# Mutating a minibinder against chloramphenicol acetyltransferase

The target was bacterial chloramphenicol acetyltransferase.

Target sequence: MSIKTSFYTREELEEIGFSKIGENVLISRKASIYTPELIEIGDNVRIDDFCIISGKIRIGSYVHIAAGCYLFAGEYGIEMEDFSGLSSRVVIYAVTDDYTGKYLTNPTVPSEYRNVIGGKVRLGKHVIVGTGATILPGVTIGEGAAIGAMSLVTKDIQLWKIAVGIPAKEIKERDRSLLQLEEQLKSGGGK

Starting binder sequence: GEVTAEELQAFFDMLLAEPGLEPELRAMFAEMFQYLKDNGPSREEREEAAKAVGEKHRDDPEDAEAFAMMMNIKLNDFVMMANQ

The two are predicted to dock like this:
Amino acid sequence: MSIKTSFYTREELEEIGFSKIGENVLISRKASIYTPELIEIGDNVRIDDFCIISGKIRIGSYVHIAAGCYLFAGEYGIEMEDFSGLSSRVVIYAVTDDYTGKYLTNPTVPSEYRNVIGGKVRLGKHVIVGTGATILPGVTIGEGAAIGAMSLVTKDIQLWKIAVGIPAKEIKERDRSLLQLEEQLKSGGGK
Amino acid sequence: GEVTAEELQAFFDMLLAEPGLEPELRAMFAEMFQYLKDNGPSREEREEAAKAVGEKHRDDPEDAEAFAMMMNIKLNDFVMMANQ
């Protein structure tokens, strides 16, 4: 039997063993899903090819995780609220090594020589993260914020800000008109 | 392990091809790449390049360190994926 699409069938999705999984979920067979029993997924979610999805993760509804995204949640967790999205090649670390040069790094080294940094990462509603951006442990990106391509987010980003750069800095306000469209969608898509 | 000159070339080709890249970030990547072409790809030279470019383009020392951190993270991820 040949596979006609890269996405899992519904039956296959239910066999993966997610803690919770909603309706209209598309997950590529080419994504690597680890510890699915720690992952909750809402409705209308798409996860594309070559993603690594690992650790304690809660994904809301109307979420897109584009190709090549890595979510390293560990035990601290990653939360993505409704209508949030990742463009391609985004990496989220809820755990990472201390790269200051004061400690040895990587998991082949005994833990007493490492300083693993951890903290829950939260992406609020309508957050969009540009291609190639990196988000570090403990960061909250507020509702509606937008992160520019290749940015490094080291600190919280306030709601409805556009932040860019390495490190990401807030540079302007984001338009909130999309909230009217969300309301239309929830009331039945304009009749 | 070690990063080869070919891996560095591929890494910077990928970075500099990004169409939505902020102009200042593009310049910083290009400057780092030129430094490494002139001085070689060793870990010591990569760390010095990232530090020098970060300090040139960032007044706040913490921001300069963030640039160096990002370059380490992205390069490590690139090499790890290429070796899988």
């Amino acid at each position: 039997m040949s596979i006609k699409t890269s996405f899992y069938t519904r039956e296959e999705l239910e066999e993966i063993g997610f803690s919770k999984i909603g309706e209209n979920v598309l997950i590529s067979r080419k994504a690597s899903i680890y510890t699915p029993e720690l992952i909750e997924i809402g409705d209308n979610v798409r996860i594309d090819d070559f993603c690594i999805i690992s650790g304690k993760i809660r994904i809301g509804s109307y979420v897109h995780i584009a190709a090549g995204c890595y979510l390293f949640a560990g035990e601290y967790g990653i939360e993505m609220e409704d209508f949030s999205g990742l463009s391609s090649r985004v990496v989220i670390y809820a755990v990472t090594d201390d790269y200051t040069g004061k400690y040895l790094t990587n998991p082949t080294v005994p833990s007493e020589y490492r300083n693993v940094i951890g903290g829950k990462v939260r992406l609020g509603k309508h957050v969009i993260v540009g291609t190639g951006a990196t988000i570090l442990p403990g960061v909250t990106i507020g509702e509606g914020a937008a992160i520019g391509a290749m940015s490094l987010v080291t600190k919280d980003i306030q709601l409805w800000k556009i932040a860019v750069g390495i490190p990401a800095k807030e540079i302007k306000e984001r338009d909130r008109s999309l909230l009217q469209l969300e309301e239309q969608l929830k009331s039945g898509g304009g009749k | 392990g070690e990063v080869t000159a070919e891996e560095l070339q591929a890494f910077f080709d990928m970075l500099l091809a990004e169409p939505g890249l902020e102009p200042e970030l593009r310049a910083m990547f290009a400057e780092m790449f030129q430094y490494l072409k002139d001085n070689g790809p060793s870990r010591e030279e990569r760390e010095e390049a990232a530090k020098a470019v970060g300090e040139k383009h960032r007044d706040d020392p913490e921001d300069a360190e963030a640039f160096a951190m990002m370059m380490n993270i992205k390069l490590n991820d690139f090499v790890m994926m290429a070796n899988q």

All structures, and all gains, losses and neutral effects described here, were computational estimates rather than measurements.

## Step 1: A66D

The starting design served as the first template, meaning the best design so far. In its fourth helix, Ala66 rested against target Pro167. A66D made predicted binding much weaker.

The variant could not be placed reliably on the target. A carboxylate probably fitted poorly against the nonpolar proline ring, and the mutation was dropped.

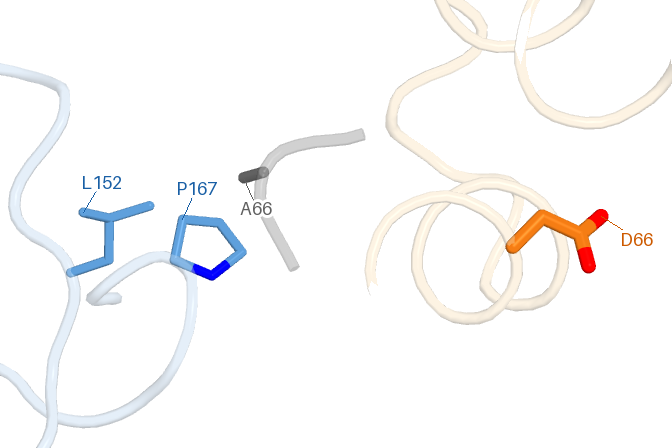
A66D laid onto the template's pose near target Leu152 and Pro167, with the old side chain gray, the new one orange and target residues blue. Here and below, any dashes link polar atoms that lie close in one sampled model; the discussion ignores those that don't recur across predictions.

## Step 2: L15A/A66V/F67Y

Binder Leu15, in helix 1, touched target Met150, while Ala66 and Phe67 in helix 4 met target Pro167 and Ile166, respectively. The prediction classified this mutant as strongly affinity-reducing.

No dependable complex emerged. Lost hydrophobic contact or crowding could have contributed, but the mutations could not be judged separately. The template stayed unchanged.

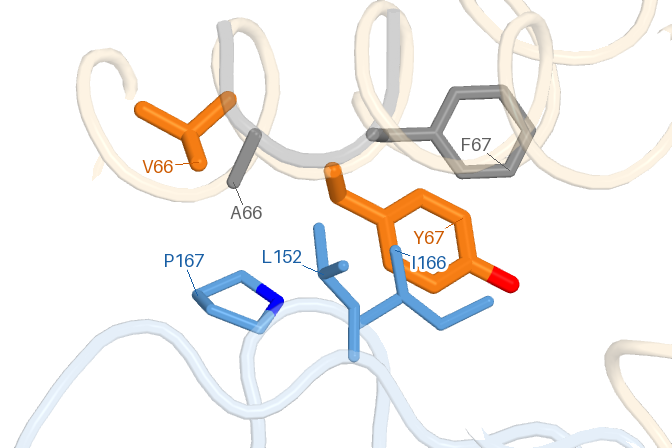
F67Y and A66V beside target Leu152, Ile166 and Pro167.

## Step 3: M69R

Met69, in binder helix 4, only grazed target Tyr99 and Leu136. The short version for M69R: binding was expected to be worse.

Its position on the target became uncertain, and it was discarded. Even at the edge of the interface, a charge may have been unwelcome beside these largely nonpolar side chains.

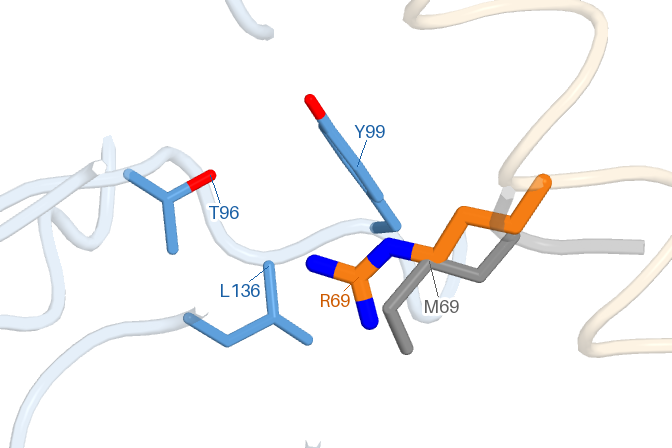
M69R near target Thr96, Tyr99 and Leu136.

## Step 4: R58Y

Arg58, in a binder loop, hydrogen-bonded to the backbone of target Ile166. The R58Y variant showed reduced predicted binding to the target.

There was no trustworthy bound structure to inspect. A rigid tyrosine perhaps could not reach the backbone as the flexible arginine had. The template kept Arg58.

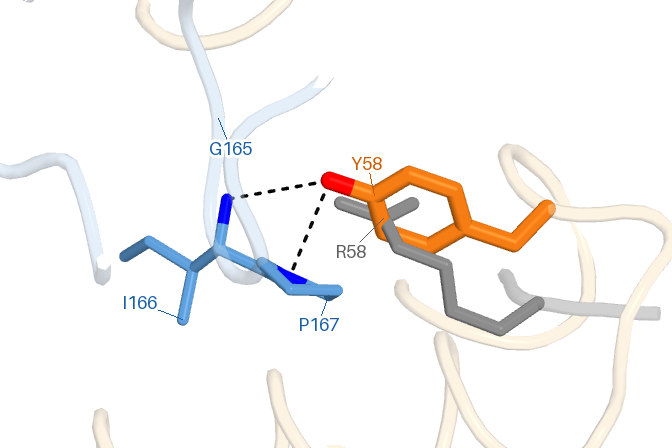
R58Y near target Gly165, Ile166 and Pro167.

## Step 5: M81R

Met81, near the end of binder helix 4, lay against target Tyr70. M81R made modelled binding stronger.

Arg81 retained that contact, reached target Gly68 and Arg89, and hydrogen-bonded to the Gly68 backbone. Binder Met80 also settled against target Tyr70. Arginine plausibly suited the site because it combined a long, methionine-like stem with a hydrogen-bonding tip. This variant became the template.

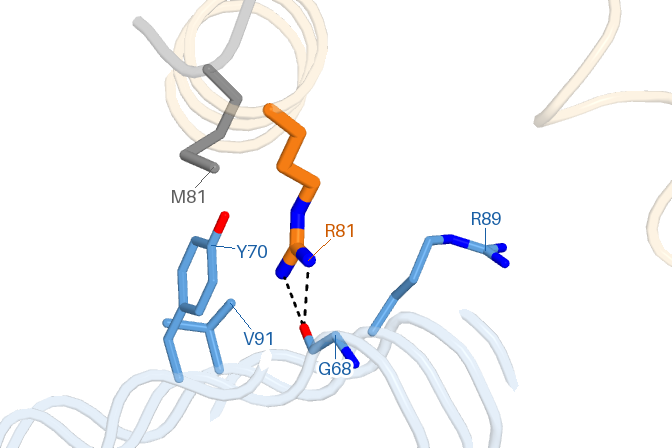
M81R among target Gly68, Tyr70, Arg89 and Val91.

## Step 6: R58F

The binder's loop residue Arg58 still bonded to the backbone of target Ile166. The computed classification for R58F was strongly affinity-reducing.

The binder found no convincing placement. Phenylalanine has no side-chain donor, so losing the backbone bond was a likely cost in this template. The mutation was not adopted.

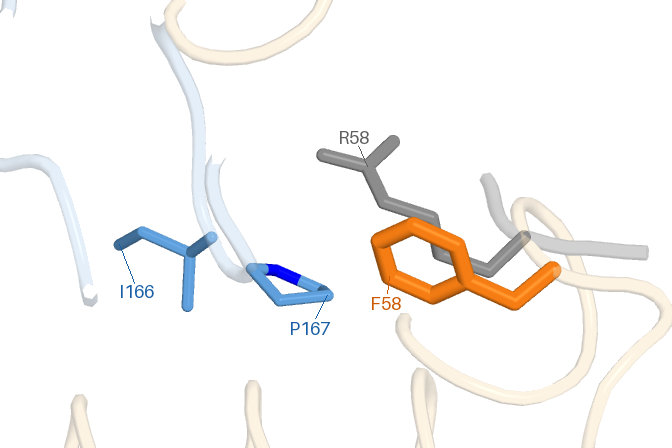
R58F beside target Ile166 and Pro167.

## Step 7: E18Q/R58Y/M70V

In the binder's loops, Glu18 contacted target Thr131 and Ala149, and Arg58 bonded to target Ile166. Met70, in helix 4, lay across target Thr134, Leu152 and Ile166. In short, the prediction for E18Q/R58Y/M70V was much worse binding.

The complex was too uncertain to interpret. R58Y had been unfavorable alone on an earlier template, but its share here was unknown. None of these mutations was retained.

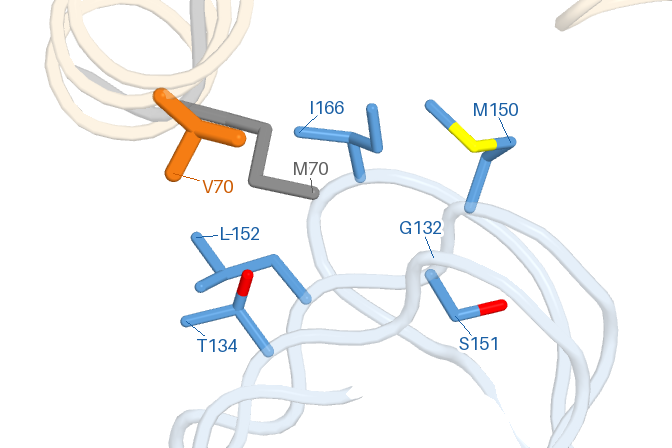
M70V near target Thr134, Met150, Leu152 and Ile166.

## Step 8: F67M

Phe67, in binder helix 4, pressed against target Ile166. The F67M variant showed greatly reduced binding in the prediction.

No reliable binding mode was found, and the template stood. Both residues are hydrophobic, which suggested that the ring's size or rigidity mattered, either at the interface or within the binder's own fold.

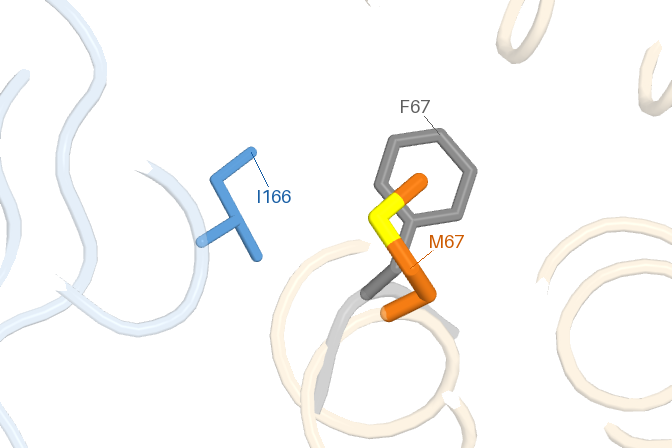
F67M beside target Ile166.

## Step 9: D77E

Asp77, in binder helix 4, had hydrogen-bonded to target Tyr93 at the start, but in this template it only brushed target Tyr70 and Val91. D77E made predicted binding much stronger.

Glu77 made similarly faint contacts, now including target Arg89. Its extra methylene may have brought the negative charge nearer that arginine, but the contacts did not explain so large a gain. D77E joined the template.

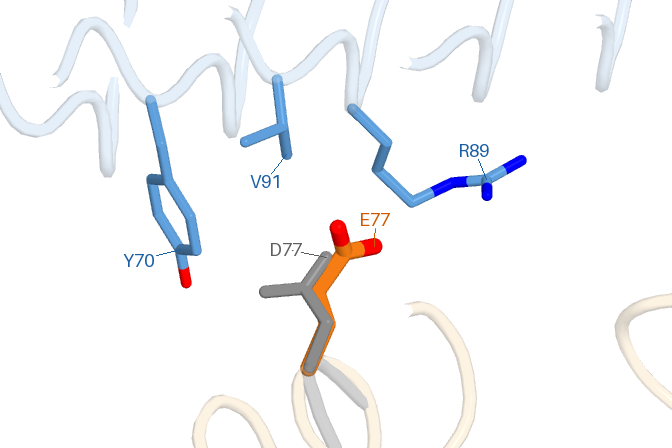
D77E near target Tyr70, Arg89 and Val91.

## Step 10: M80F

Met80, in binder helix 4, leaned on target Tyr70. The M80F mutant was classified computationally as affinity-enhancing.

Phe80 touched both Tyr70 and Ile52 of the target, suggesting that a broad ring covered this patch better. Elsewhere, target Met150 gained contact with binder Phe29 and lost it with binder Met70. M80F was carried forward.

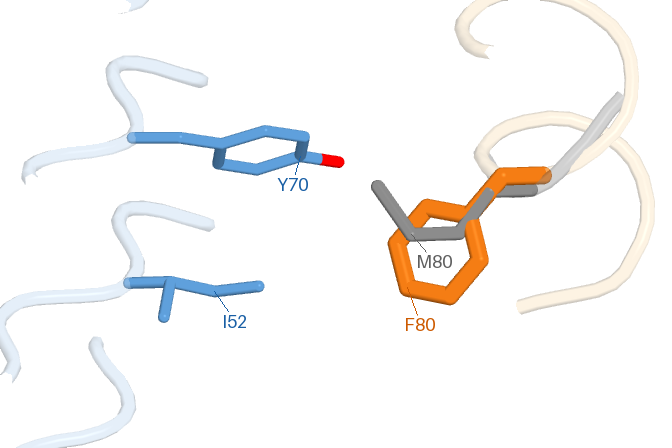
M80F beside target Ile52 and Tyr70.

## Step 11: R58F

In the updated template, binder Arg58 retained its hydrogen bond to the target Ile166 backbone. The short version for R58F: much worse predicted binding.

Phe58 merely skimmed Ile166. Binder Lys74 gained a hydrogen bond to target Thr134, but binder Glu18, Leu25 and Phe29 lost contact with target Thr131, Gly165 and Met150, respectively. Removing the backbone bond without substantial packing in its place apparently loosened the interface. The template was unchanged.

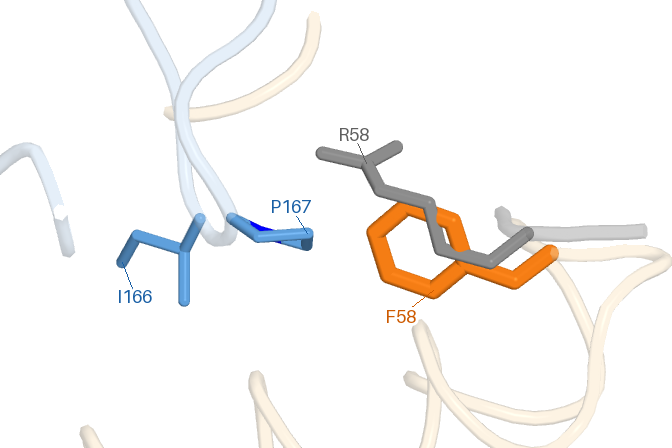
R58F with target Ile166 and Pro167.

## Step 12: A66D

Binder Ala66 still sat against target Pro167 from helix 4. The A66D variant showed reduced computed binding to the target.

This time a complex could be modelled, with Asp66 touching target Leu152 and Pro167, while binder Leu25 lost target Gly165. The added contact probably did not repay the cost of stripping water from a charge among nonpolar groups. Alanine stayed.

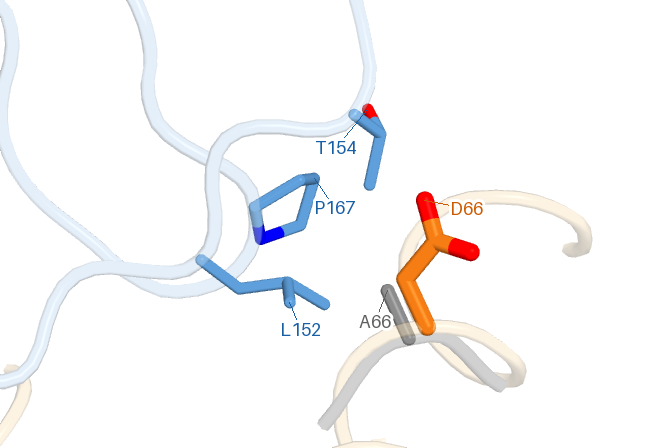
A66D near target Leu152, Thr154 and Pro167.

## Step 13: R81I

Arg81, in binder helix 4, hydrogen-bonded to the target's Gly68 backbone and Tyr70, and lay against target Tyr70 and Arg89. R81I made modelled binding far weaker.

Ile81 held no persistent contact, and neighboring Phe80 lost target Ile52 and Tyr70, although binder Met70 regained target Met150. The short, branched, nonpolar side chain seemed unable to anchor this end of the helix. Arg81 was kept.

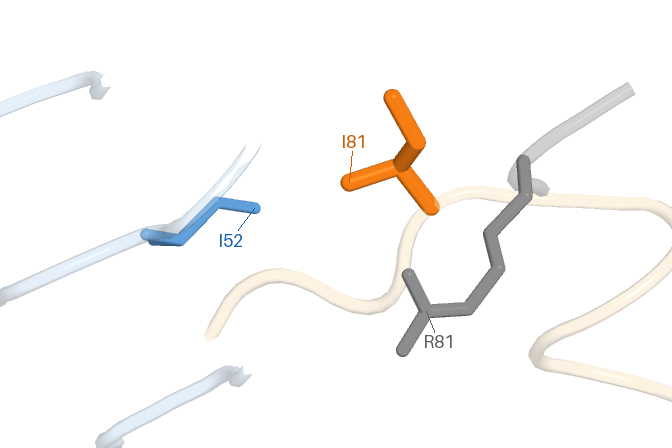
R81I near target Ile52, with the old binder laid onto the new pose.

## Step 14: L25I

Leu25, in binder helix 2, touched target Gly165 and Ile166. The predicted classification for L25I was approximately affinity-neutral.

Ile25 preserved those contacts, and binder Met70 picked up target Met150. The site apparently tolerated either branching pattern at this size. With no clear gain, the template kept leucine.

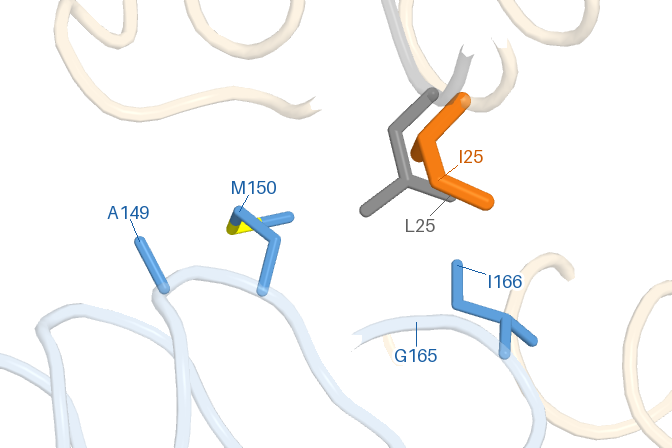
L25I near target Ala149, Met150, Gly165 and Ile166.

## Step 15: R58F/F67W/M70G

These binder positions converged on target Ile166. Loop residue Arg58 bonded to its backbone, while Phe67 and Met70 in helix 4 touched it, with Met70 also reaching target Thr134 and Leu152. In brief, R58F/F67W/M70G was expected to bind better.

Phe58 now rested on target Pro167, Trp67 met Ile166, and Gly70 made only glancing contacts. Binder Lys74 gained hydrogen bonds to target Thr134 and the Met150 backbone, and binder Glu18 reached Met150.

R58F alone had twice been strongly unfavorable, so context mattered. Removing the methionine side chain may have made room for tryptophan and let the binder settle differently, but no single mutation could be credited. All three entered the template.

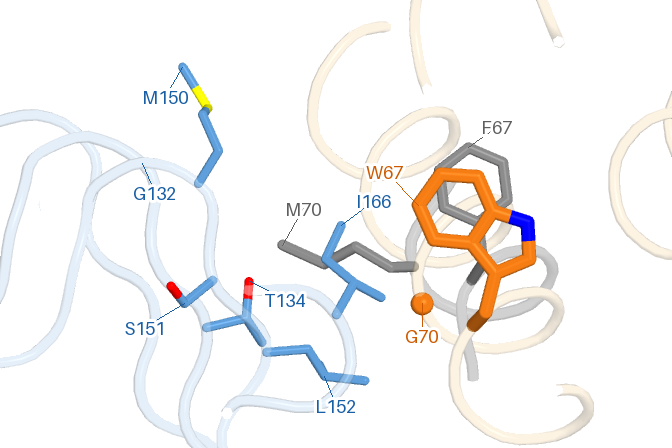
M70G and F67W near target Thr134, Met150, Leu152 and Ile166.

## Step 16: L21V

Leu21, in a binder loop, contacted target Met150. The L21V variant showed essentially unchanged predicted binding.

Val21 still reached Met150, although binder Leu15 lost that contact and binder Glu18 lost target Ala149. A smaller hydrophobic residue seemed sufficient but offered no advantage, so Leu21 remained.

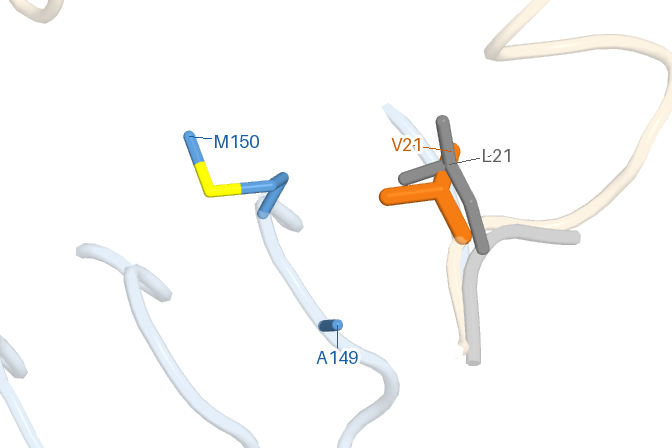
L21V beside target Ala149 and Met150.

## Step 17: G70A/K74L/R81M

Along binder helix 4, Gly70 lightly touched target Leu152 and Ile166. Lys74 hydrogen-bonded to target Thr134 and the Gly132 and Met150 backbones, and Arg81 to target Tyr70 and the Gly68 and Arg89 backbones. G70A/K74L/R81M made predicted binding much weaker.

No credible bound arrangement remained. Leucine and methionine could not supply those hydrogen bonds, and alanine might have added crowding, but the individual costs were unresolved. The template was retained.

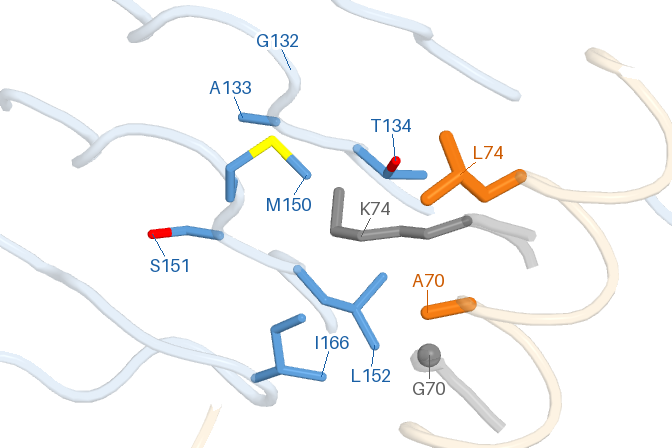
K74L and G70A near target Gly132, Thr134, Met150, Leu152 and Ile166.

## The final design and what the target favored

The best design carried R58F/F67W/M70G/D77E/M80F/R81 in place of the starting residues, the last through M81R. It was predicted to bind far better than the start, with a confidently modelled interface.

Final sequence: GEVTAEELQAFFDMLLAEPGLEPELRAMFAEMFQYLKDNGPSREEREEAAKAVGEKHFDDPEDAEAWAMGMNIKLNEFVFRANQ

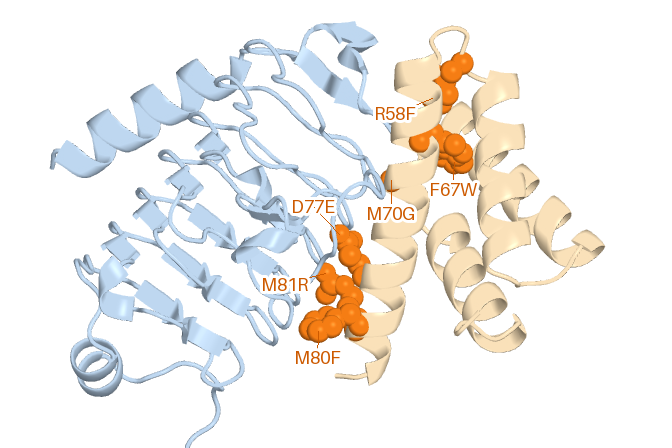
The final complex, with the target pale blue, the binder pale orange and side chains that differ from the start as orange spheres.

The predictions favored hydrophobic cover over target Met150, Ile166 and Pro167, supplied by binder Leu15, Leu21, Leu25, Phe29, Phe58, Ala66 and Trp67, with binder Asp63 forming a nearby salt bridge to target Lys169. Binder positions 21 and 25 tolerated conservative swaps, whereas 66 did best as alanine and 67 as an aromatic residue. Position 58 favored arginine, except when phenylalanine arrived together with Trp67 and Gly70.

Further along helix 4, the models favored long polar side chains alongside an aromatic ring. Binder Lys74 and Arg81 bonded to target backbone and hydroxyl groups, Glu77 ultimately bonded to target Tyr93 and Thr134, and Phe80 covered target Ile52 and Tyr70.

The predictions disfavored aspartate at binder position 66, arginine at 69, methionine at 67, an aromatic residue introduced alone at 58, and nonpolar replacements for Arg81. The same caution probably applied to Lys74, although it was never changed in isolation.